Changing an antibody against a bacterial YCII-related domain

The target is a bacterial YCII-related domain-containing protein, and the sequence used here may be just one domain of it.

Target sequence: MILYSAYFKTVNKALDEEIRQAHLDYIYKLMDDGVIVAKGPFTDHSGGLIIYKASDFEEASGYVMQDPVCLHGSRTVEIKEWKSSLEV

The binder is an antibody Fv, the paired variable domains of a heavy chain and a light chain.

Starting sequences: VH: DVQLQESGPSLVKPSQTLSLTCSVTGDSVSSGVWSWIRKFPGNRLEYMGYVQPFGFTGYNPSLKSRISITRDTSKNQYYLDLNSVTTEDTATYYCANYGGDYWGQGTLVTVSA VL: DIVLTQSPATLSVTPGNSVSLSCRASQSVSRVLHWYQQKSHESPRLLIKFASTLESGIPSRFSGSGSGTDFTLSINSVETEDFGMYFCQQSYKPLQTFGGGTKLEIK

Co-folded model of the target and the binder:
Amino acid sequence: MILYSAYFKTVNKALDEEIRQAHLDYIYKLMDDGVIVAKGPFTDHSGGLIIYKASDFEEASGYVMQDPVCLHGSRTVEIKEWKSSLEV
Amino acid sequence: DVQLQESGPSLVKPSQTLSLTCSVTGDSVSSGVWSWIRKFPGNRLEYMGYVQPFGFTGYNPSLKSRISITRDTSKNQYYLDLNSVTTEDTATYYCANYGGDYWGQGTLVTVSA
Amino acid sequence: DIVLTQSPATLSVTPGNSVSLSCRASQSVSRVLHWYQQKSHESPRLLIKFASTLESGIPSRFSGSGSGTDFTLSINSVETEDFGMYFCQQSYKPLQTFGGGTKLEIK
Repeated sequence: MILYSAYFKTVNKALDEEIRQAHLDYIYKLMDDGVIVAKGPFTDHSGGLIIYKASDFEEASGYVMQDPVCLHGSRTVEIKEWKSSLEV
Repeated sequence: DVQLQESGPSLVKPSQTLSLTCSVTGDSVSSGVWSWIRKFPGNRLEYMGYVQPFGFTGYNPSLKSRISITRDTSKNQYYLDLNSVTTEDTATYYCANYGGDYWGQGTLVTVSA
Repeated sequence: DIVLTQSPATLSVTPGNSVSLSCRASQSVSRVLHWYQQKSHESPRLLIKFASTLESGIPSRFSGSGSGTDFTLSINSVETEDFGMYFCQQSYKPLQTFGGGTKLEIK
């Protein structure tokens, strides 16, 4: 199925820590809504990956860019449409 | 240094659209998150909404059917349109970045017949 | 919406004395709470970011504390230039909200 990957890189560590709980609340809300299907930090602590279920790239981008880490600018993000072997 | 400046009419009639411009210097409108805030008589501040780098917006629910925030990256400007105004929309309007580090000077808009 | 309640509404103080201004949130905002000063005919000026981080150029007599729902702005030895309005603001949720303000005035 078509899913959307968001590849996050932390660019301001201190700011990212200040808004960590706001980010987690946003993420868990989207998981409860069935929008986020997988998430996790990279083991090198450089950022993380989140996988979104959306009807198109614009909807996925809306979910990604309203994350507190994007609004406050603590992370940069790269979003890609992903033709996945997963069915969720 | 980043500077923001509001421009637009100081008087708008009820039922019309209030349209304001924020001119940004020292930073790019295309790379930031930019806000509109207003201050009512009596010193109450209201956050109106924001626009993001990809053009996504977030609006105050009390304004959601009437508000539009847009941008023109070639002019390095972003805009507020508030439809169907009433005298209750009389306020000083500010543009600011999302983080609140930079504010315009503010522009008083009076809504009056 | 996250409601921020500031108290007192008006605070009268003699210059040289210290004051504390309160901001309470209707739900937790963690440390994502900021303080602004607004003097007559001026734009809001950011004083404190993230509950306790003093902005560059702000005098050290200003300080902030708190987390969750209860926050305090303190002004040690108030100066005549400090009179005006003070607002708290949260950006924990994307739609920011402001408190109703505290007017600091000369006693």

The site is mostly helical. One stretch of the target presents Leu15, Glu18, Ile19, Gln21, Ala22 and Asp25, which face the light chain. Another presents Met65, which faces the heavy chain, and Leu71 and His72, which meet both chains. Numbering runs sequentially along each chain rather than following an antibody scheme. All structures and outcomes here are computed predictions, untested by experiment.

Mutant 1. Light-chain Phe50, in CDR-L2, rests against the target's Leu15, Glu18 and Ile19, and is changed to Ser. Carrying this change, the binder is predicted to bind far worse than the starting design. The model finds no reliable way to place it on the target. Serine is probably too small and polar to cover the hydrophobic Leu15 and Ile19.

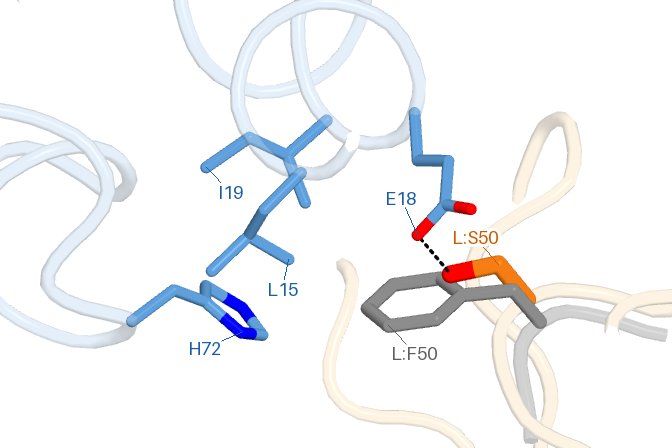
Light-chain Phe50 to Ser, with the old side chain in gray, the new one in orange and target Leu15, Glu18, Ile19 and His72 in blue. Here and below, any dashes link polar atoms that lie close in one sampled model; the text goes by what most predictions agree on, which may be fewer bonds.

Mutant 2. Here light-chain Pro94 to Ala is examined, in CDR-L3, where the proline lies against target Leu71. Predicted binding is enhanced, and the change is kept. Alanine only grazes target Gln66 and Leu71, so the contacts do not explain the gain. Removing the rigid proline ring may let the loop settle more comfortably.

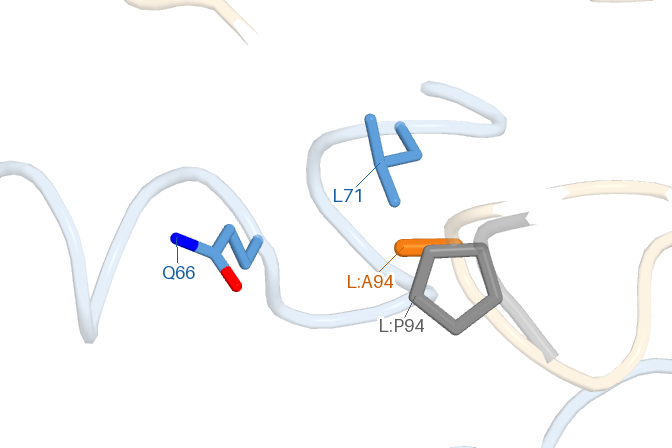
Light-chain Pro94 to Ala, beside target Gln66 and Leu71.

Mutant 3. Heavy-chain Val33, which touches target Leu71, becomes Ala, and light-chain Tyr92 becomes Asn. The tyrosine lies across target Gln21, Ala22 and Asp25, hydrogen bonding to the Gln21 backbone and to Asp25. Against the best design so far, the pair is predicted to leave a much poorer binder. No dependable bound structure emerges. Both changes remove packing surface, and this mutant cannot divide the blame between them.

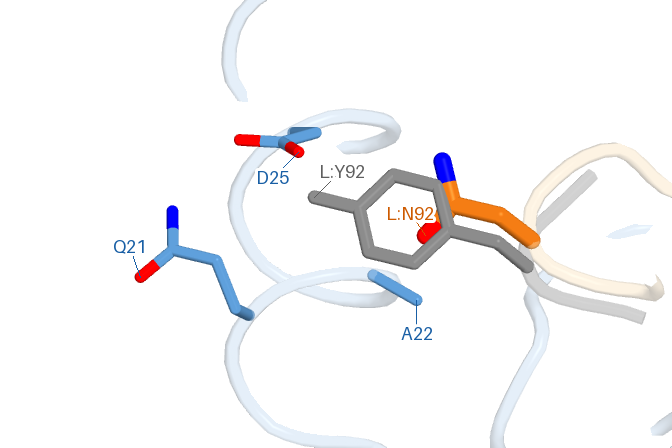
Light-chain Tyr92 to Asn, near target Gln21, Ala22 and Asp25.

Mutant 4. Light-chain Ser91, whose backbone hydrogen bonds to target His72, is changed to Pro. According to the structural model, this decreases binding. Proline keeps the bond and adds packing against His72, but heavy-chain Gln52 loses its hydrogen bond to the backbone of target Met65. A local gain may have come at the price of a shifted fit elsewhere.

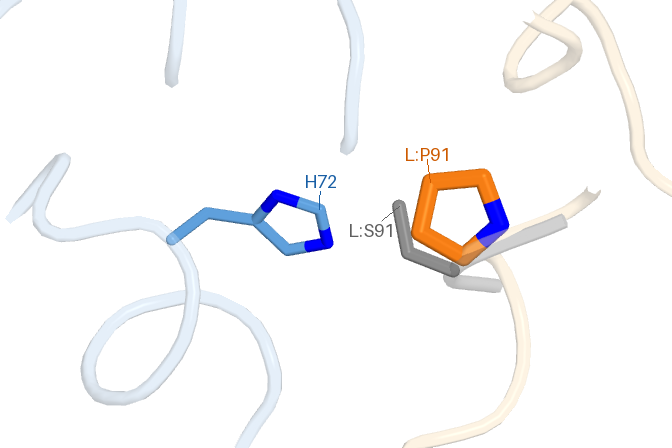
Light-chain Ser91 to Pro, next to target His72.

Mutant 5. Light-chain Tyr92, spanning target Gln21, Ala22 and Asp25, is changed to Arg. This greatly weakens predicted binding. Arginine touches Ala22 and forms a salt bridge with Asp25, but it gives up Gln21, and light-chain Val32 loses contact with target Ile19. An exposed charge pair seems a poor substitute for a broad, flat ring.

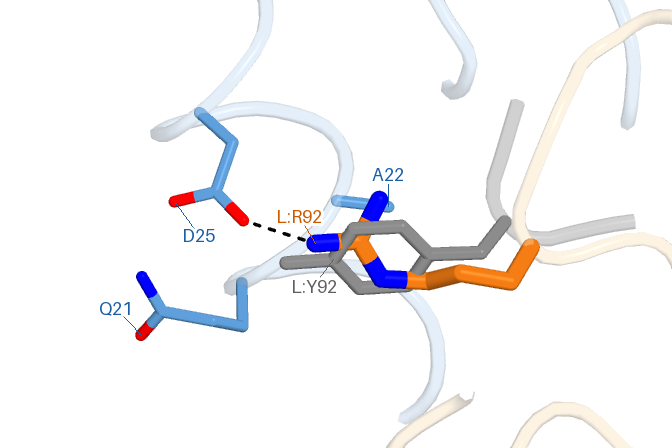
Light-chain Tyr92 to Arg, with target Gln21, Ala22 and Asp25.

Mutant 6. Heavy-chain Phe56, in CDR-H2, lies along target Glu58, Ser61, Gly62 and Met65, and is changed to Asn. With this change, the binder is predicted to bind better than the best design so far, so Asn56 joins light-chain Ala94 in the design. Asparagine touches only Met65. The smaller footprint does not itself explain the gain, though a compact polar residue may suit this partly polar surface better than a bulky ring.

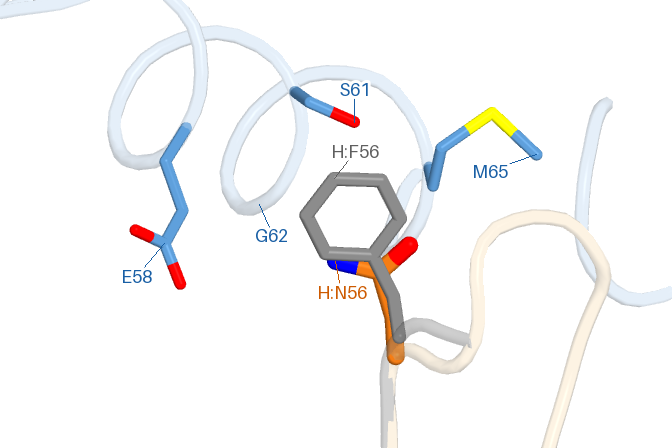
Heavy-chain Phe56 to Asn, facing target Glu58, Ser61, Gly62 and Met65.

Mutant 7. Here light-chain Arg31 to Met and light-chain Ala94 to Leu are examined together. The arginine forms a salt bridge with target Glu18, while the alanine brushes target Gln66 and Leu71. Predicted binding is sharply diminished. Methionine makes no lasting contact, and leucine leans on Gln66. The lost salt bridge is a plausible cause, but so is the added bulk at position 94.

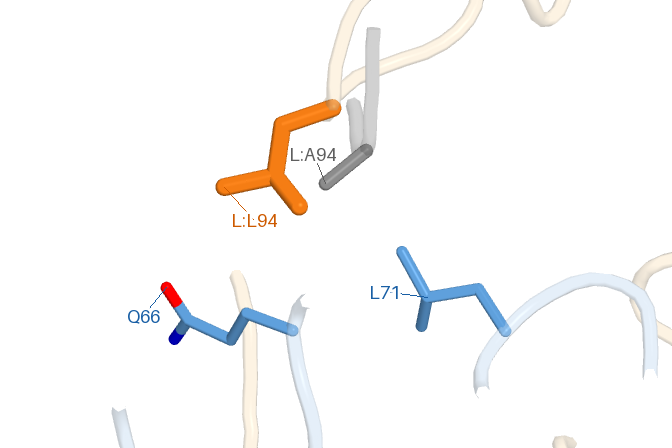
Light-chain Ala94 to Leu, beside target Gln66 and Leu71.

Mutant 8. Light-chain Tyr92, which at this stage covers target Gln21, Ala22 and Asp25 and hydrogen bonds to Asp25, is changed to Phe. Against the best design so far, this is predicted to leave binding about the same, and the tyrosine stays. Phenylalanine covers the same residues without the hydrogen bond, while light-chain Lys93 gains a salt bridge with Asp25. The ring appears to matter more than the hydroxyl, although the lysine may be compensating.

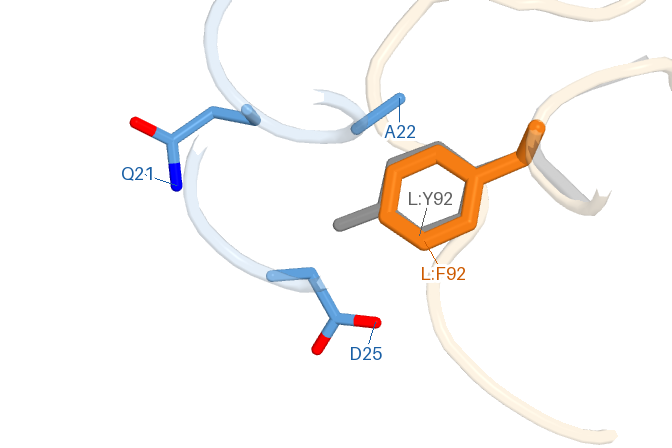
Light-chain Tyr92 to Phe, against target Gln21, Ala22 and Asp25.

Mutant 9. Light-chain Phe50, on target Leu15, Glu18 and Ile19, is changed to Tyr. According to the structural model, this decreases binding. Tyrosine keeps those contacts and also reaches target His72, with a hydrogen bond. Elsewhere, heavy-chain Pro53 settles against target Met65, and light-chain Ser30 leaves target Gln21. The contacts give no clear reason for the decline, but accommodating the hydroxyl may nudge the binder out of its preferred position.

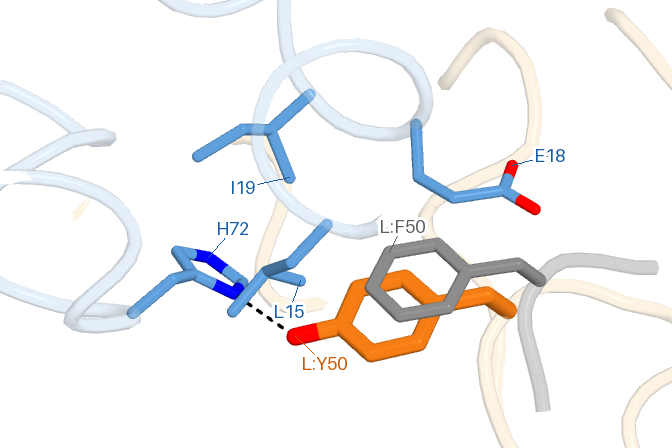
Light-chain Phe50 to Tyr, among target Leu15, Glu18, Ile19 and His72.

Mutant 10. Heavy-chain Gln52 becomes Ala, and heavy-chain Asn56 returns to Phe. The glutamine hydrogen bonds to the backbone of target Met65 and touches Met65 and Leu71, while the asparagine touches Met65. Together the changes weaken predicted binding. Alanine has no stable contact, and phenylalanine meets target Gly62 and Met65. Losing the hydrogen bond may hurt, but Phe56 was already the less favored choice in mutant 6.

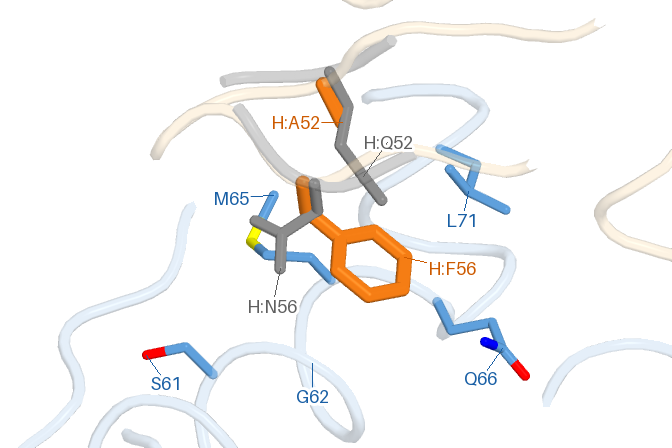
Heavy-chain Gln52 to Ala and Asn56 to Phe, with target Ser61, Gly62, Met65, Gln66 and Leu71.

Mutant 11. Heavy-chain Phe54, which rests on target Met65, and light-chain Arg31, the partner of target Glu18, both become Tyr. Carrying these changes, the binder is predicted to bind far worse than the best design so far. Tyr54 reaches target Phe57 and Ile79 as well as Met65, and heavy-chain Pro53 closes on Met65, but light-chain Tyr31 hardly meets Glu18. As in mutant 7, the salt bridge is gone, though a second change again clouds the cause.

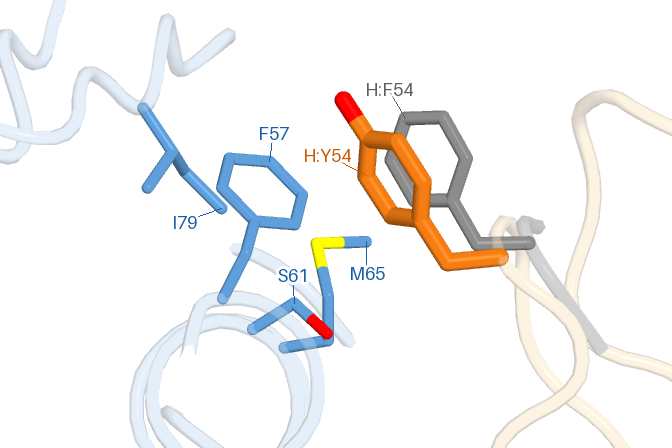
Heavy-chain Phe54 to Tyr, near target Phe57, Ser61, Met65 and Ile79.

Mutant 12. Here light-chain Phe50 to Glu is examined, replacing the ring that covers target Leu15, Glu18 and Ile19. Predicted binding is severely diminished. The model cannot settle on a bound arrangement. Glutamate would strip the cover from a hydrophobic patch and bring a negative charge near Glu18, both likely penalties.

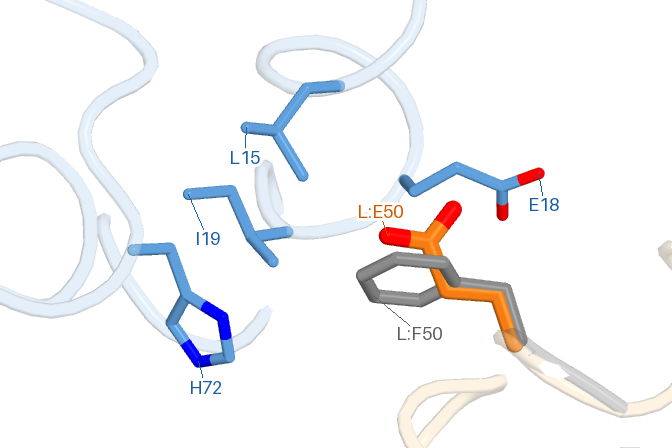
Light-chain Phe50 to Glu, laid onto the earlier design's pose, with target Leu15, Glu18, Ile19 and His72.

Mutant 13. Heavy-chain Asn56, on target Met65, becomes Met, and light-chain Thr53, in faint contact with target Glu18, becomes Glu. Against the best design so far, the pair is predicted to leave a much poorer binder. The methionine touches target Ser61 and Met65, while the new glutamate sits close to Glu18. Repulsion between like charges is a likely cause, although the larger residue at heavy-chain position 56 may contribute.

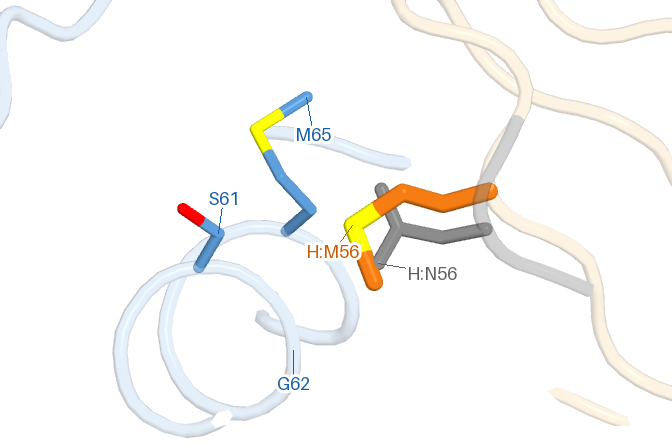
Heavy-chain Asn56 to Met, facing target Ser61, Gly62 and Met65.

Mutant 14. Light-chain Ser91, bonded through its backbone to target His72, is changed to Gly. According to the structural model, this greatly decreases binding. The hydrogen bond survives, light-chain Ser30 loses target Gln21, and heavy-chain Pro53 gains packing on target Met65. These small shifts hardly account for so large a drop. Since flexible glycine and rigid proline both fare worse, serine may be supporting the shape of the loop.

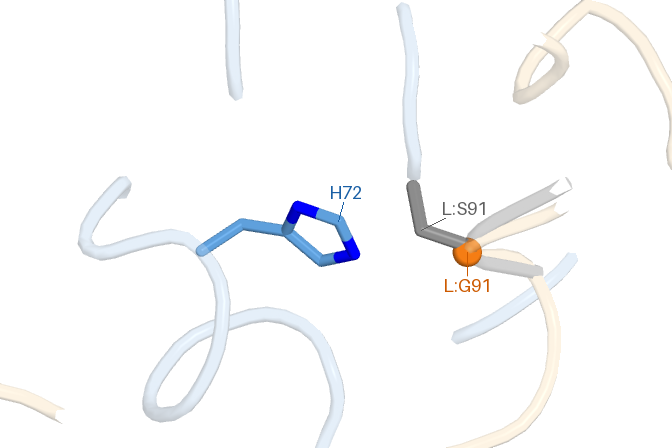
Light-chain Ser91 to Gly, next to target His72.

Mutant 15. Heavy-chain Gln52, which contacts target Met65 and Leu71 and bonds to the Met65 backbone, becomes Trp. Light-chain Tyr92, on target Gln21, Ala22 and Asp25, becomes Lys. The combination strongly weakens predicted binding. The antibody docks differently, with tryptophan against target Val64, Met65, Cys70, Val77 and Ile79, and lysine touching target Tyr63 and forming a salt bridge with Glu59. These contacts belong to another arrangement, probably adopted because the original fit is disrupted by one change or both.

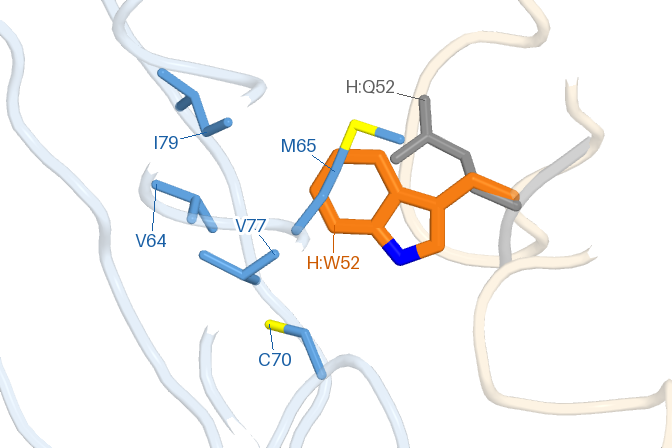
Heavy-chain Gln52 to Trp, with the old binder laid onto the new pose, among target Val64, Met65, Cys70, Val77 and Ile79.

Mutant 16. Light-chain Tyr92 to Asn is now made alone, removing the ring that spans target Gln21, Ala22 and Asp25. With this change, the binder is predicted to bind far worse than the best design so far. Asparagine reaches only Ala22, which supports the need for a broad aromatic surface here. This change could account for much of the loss in mutant 3, leaving the effect of heavy-chain Val33 to Ala unknown.

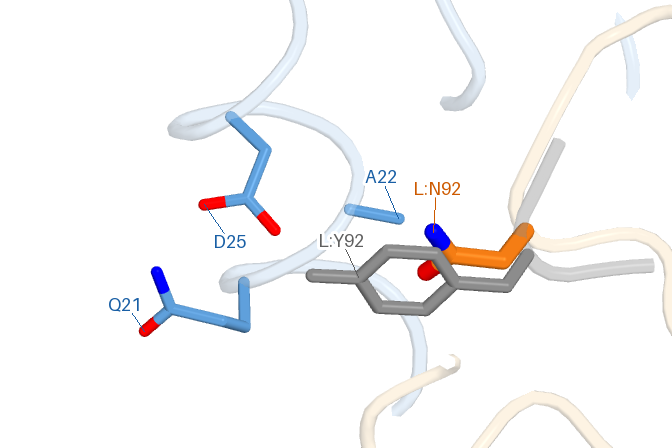
Light-chain Tyr92 to Asn, with target Gln21, Ala22 and Asp25.

Mutant 17. Here heavy-chain Pro53 to Gln and heavy-chain Phe54 to Leu are examined together. The proline skims target Met65, and the phenylalanine rests on it. Predicted binding is enhanced, and both changes are kept. Glutamine lightly touches target Met65 and Cys70, while leucine maintains the packing on Met65. With contacts so similar, the gain may come from a more relaxed loop or a better-fitting hydrophobic side chain, and neither change can be credited alone.

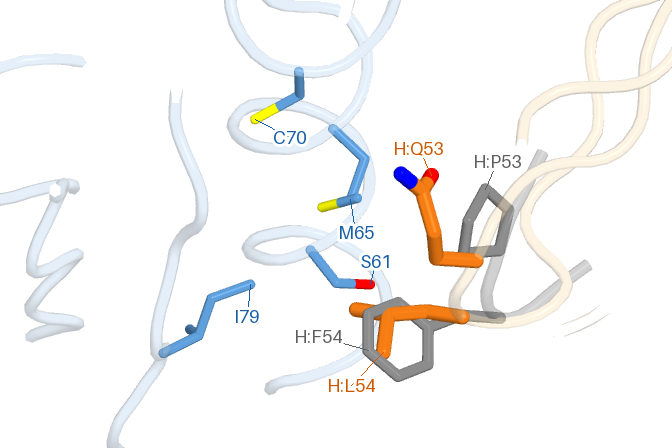
Heavy-chain Pro53 to Gln and Phe54 to Leu, near target Ser61, Met65, Cys70 and Ile79.

Mutant 18. Light-chain Arg31, paired with target Glu18, becomes Gly, and light-chain Val32, against target Ile19, becomes Ile. Against the best design so far, these changes are predicted to leave a poorer binder. Isoleucine still meets Ile19, and heavy-chain Gln53 gains a hydrogen bond to the backbone of target Cys70, but glycine holds no contact. The missing salt bridge is again the likely cost, though it is not isolated.

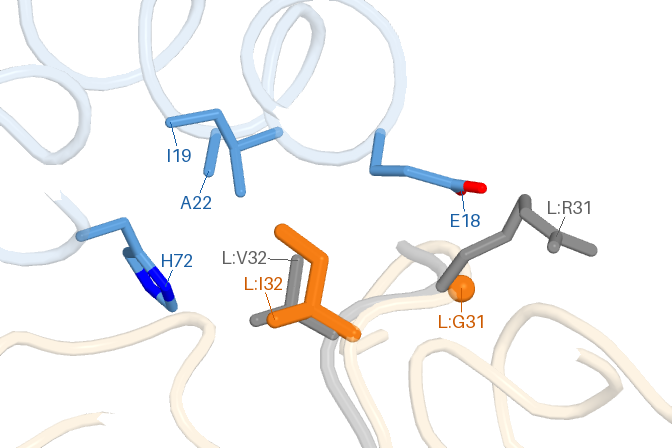
Light-chain Arg31 to Gly and Val32 to Ile, with target Glu18, Ile19, Ala22 and His72.

The best design overall is mutant 17, which carries light-chain Pro94 to Ala and heavy-chain Pro53 to Gln, Phe54 to Leu and Phe56 to Asn. It is predicted to bind far better than the starting design, and its interface is modelled with confidence.

Final sequences: VH: DVQLQESGPSLVKPSQTLSLTCSVTGDSVSSGVWSWIRKFPGNRLEYMGYVQQLGNTGYNPSLKSRISITRDTSKNQYYLDLNSVTTEDTATYYCANYGGDYWGQGTLVTVSA VL: DIVLTQSPATLSVTPGNSVSLSCRASQSVSRVLHWYQQKSHESPRLLIKFASTLESGIPSRFSGSGSGTDFTLSINSVETEDFGMYFCQQSYKALQTFGGGTKLEIK

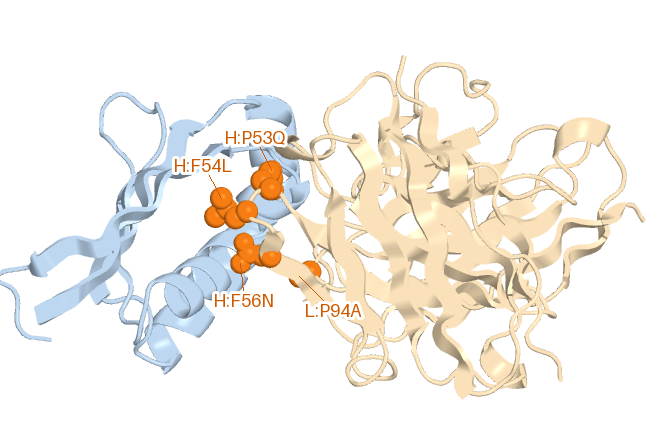
The whole final complex, with the target in pale blue, the binder in pale orange and the side chains that differ from the start as orange spheres.

On the light chain, the predictions favor aromatic rings at positions 50 and 92: Phe50 over target Leu15 and Ile19, and Tyr or Phe at 92 over target Ala22 and Asp25. They favor Ser91 beside target His72 and Ala over Pro at 94. Light-chain Arg31 also appears worth keeping opposite target Glu18, since every mutant lacking it fares worse, though each carries a second change.

On the heavy chain, the favored design surrounds target Met65 with Gln52 bonding to its backbone, a hydrophobic Leu54 introduced along with Gln53, and a small polar Asn56. Heavy-chain Val33, Tyr50 and Tyr98 cover target Leu71, though none is tested alone.

The predictions argue against small or charged replacements for the light-chain rings, against Gly or Pro at light-chain position 91, and probably against negative charge near target Glu18. They also caution against trusting an added contact on sight, because a new hydrogen bond or salt bridge at this site often comes with a weaker predicted fit overall.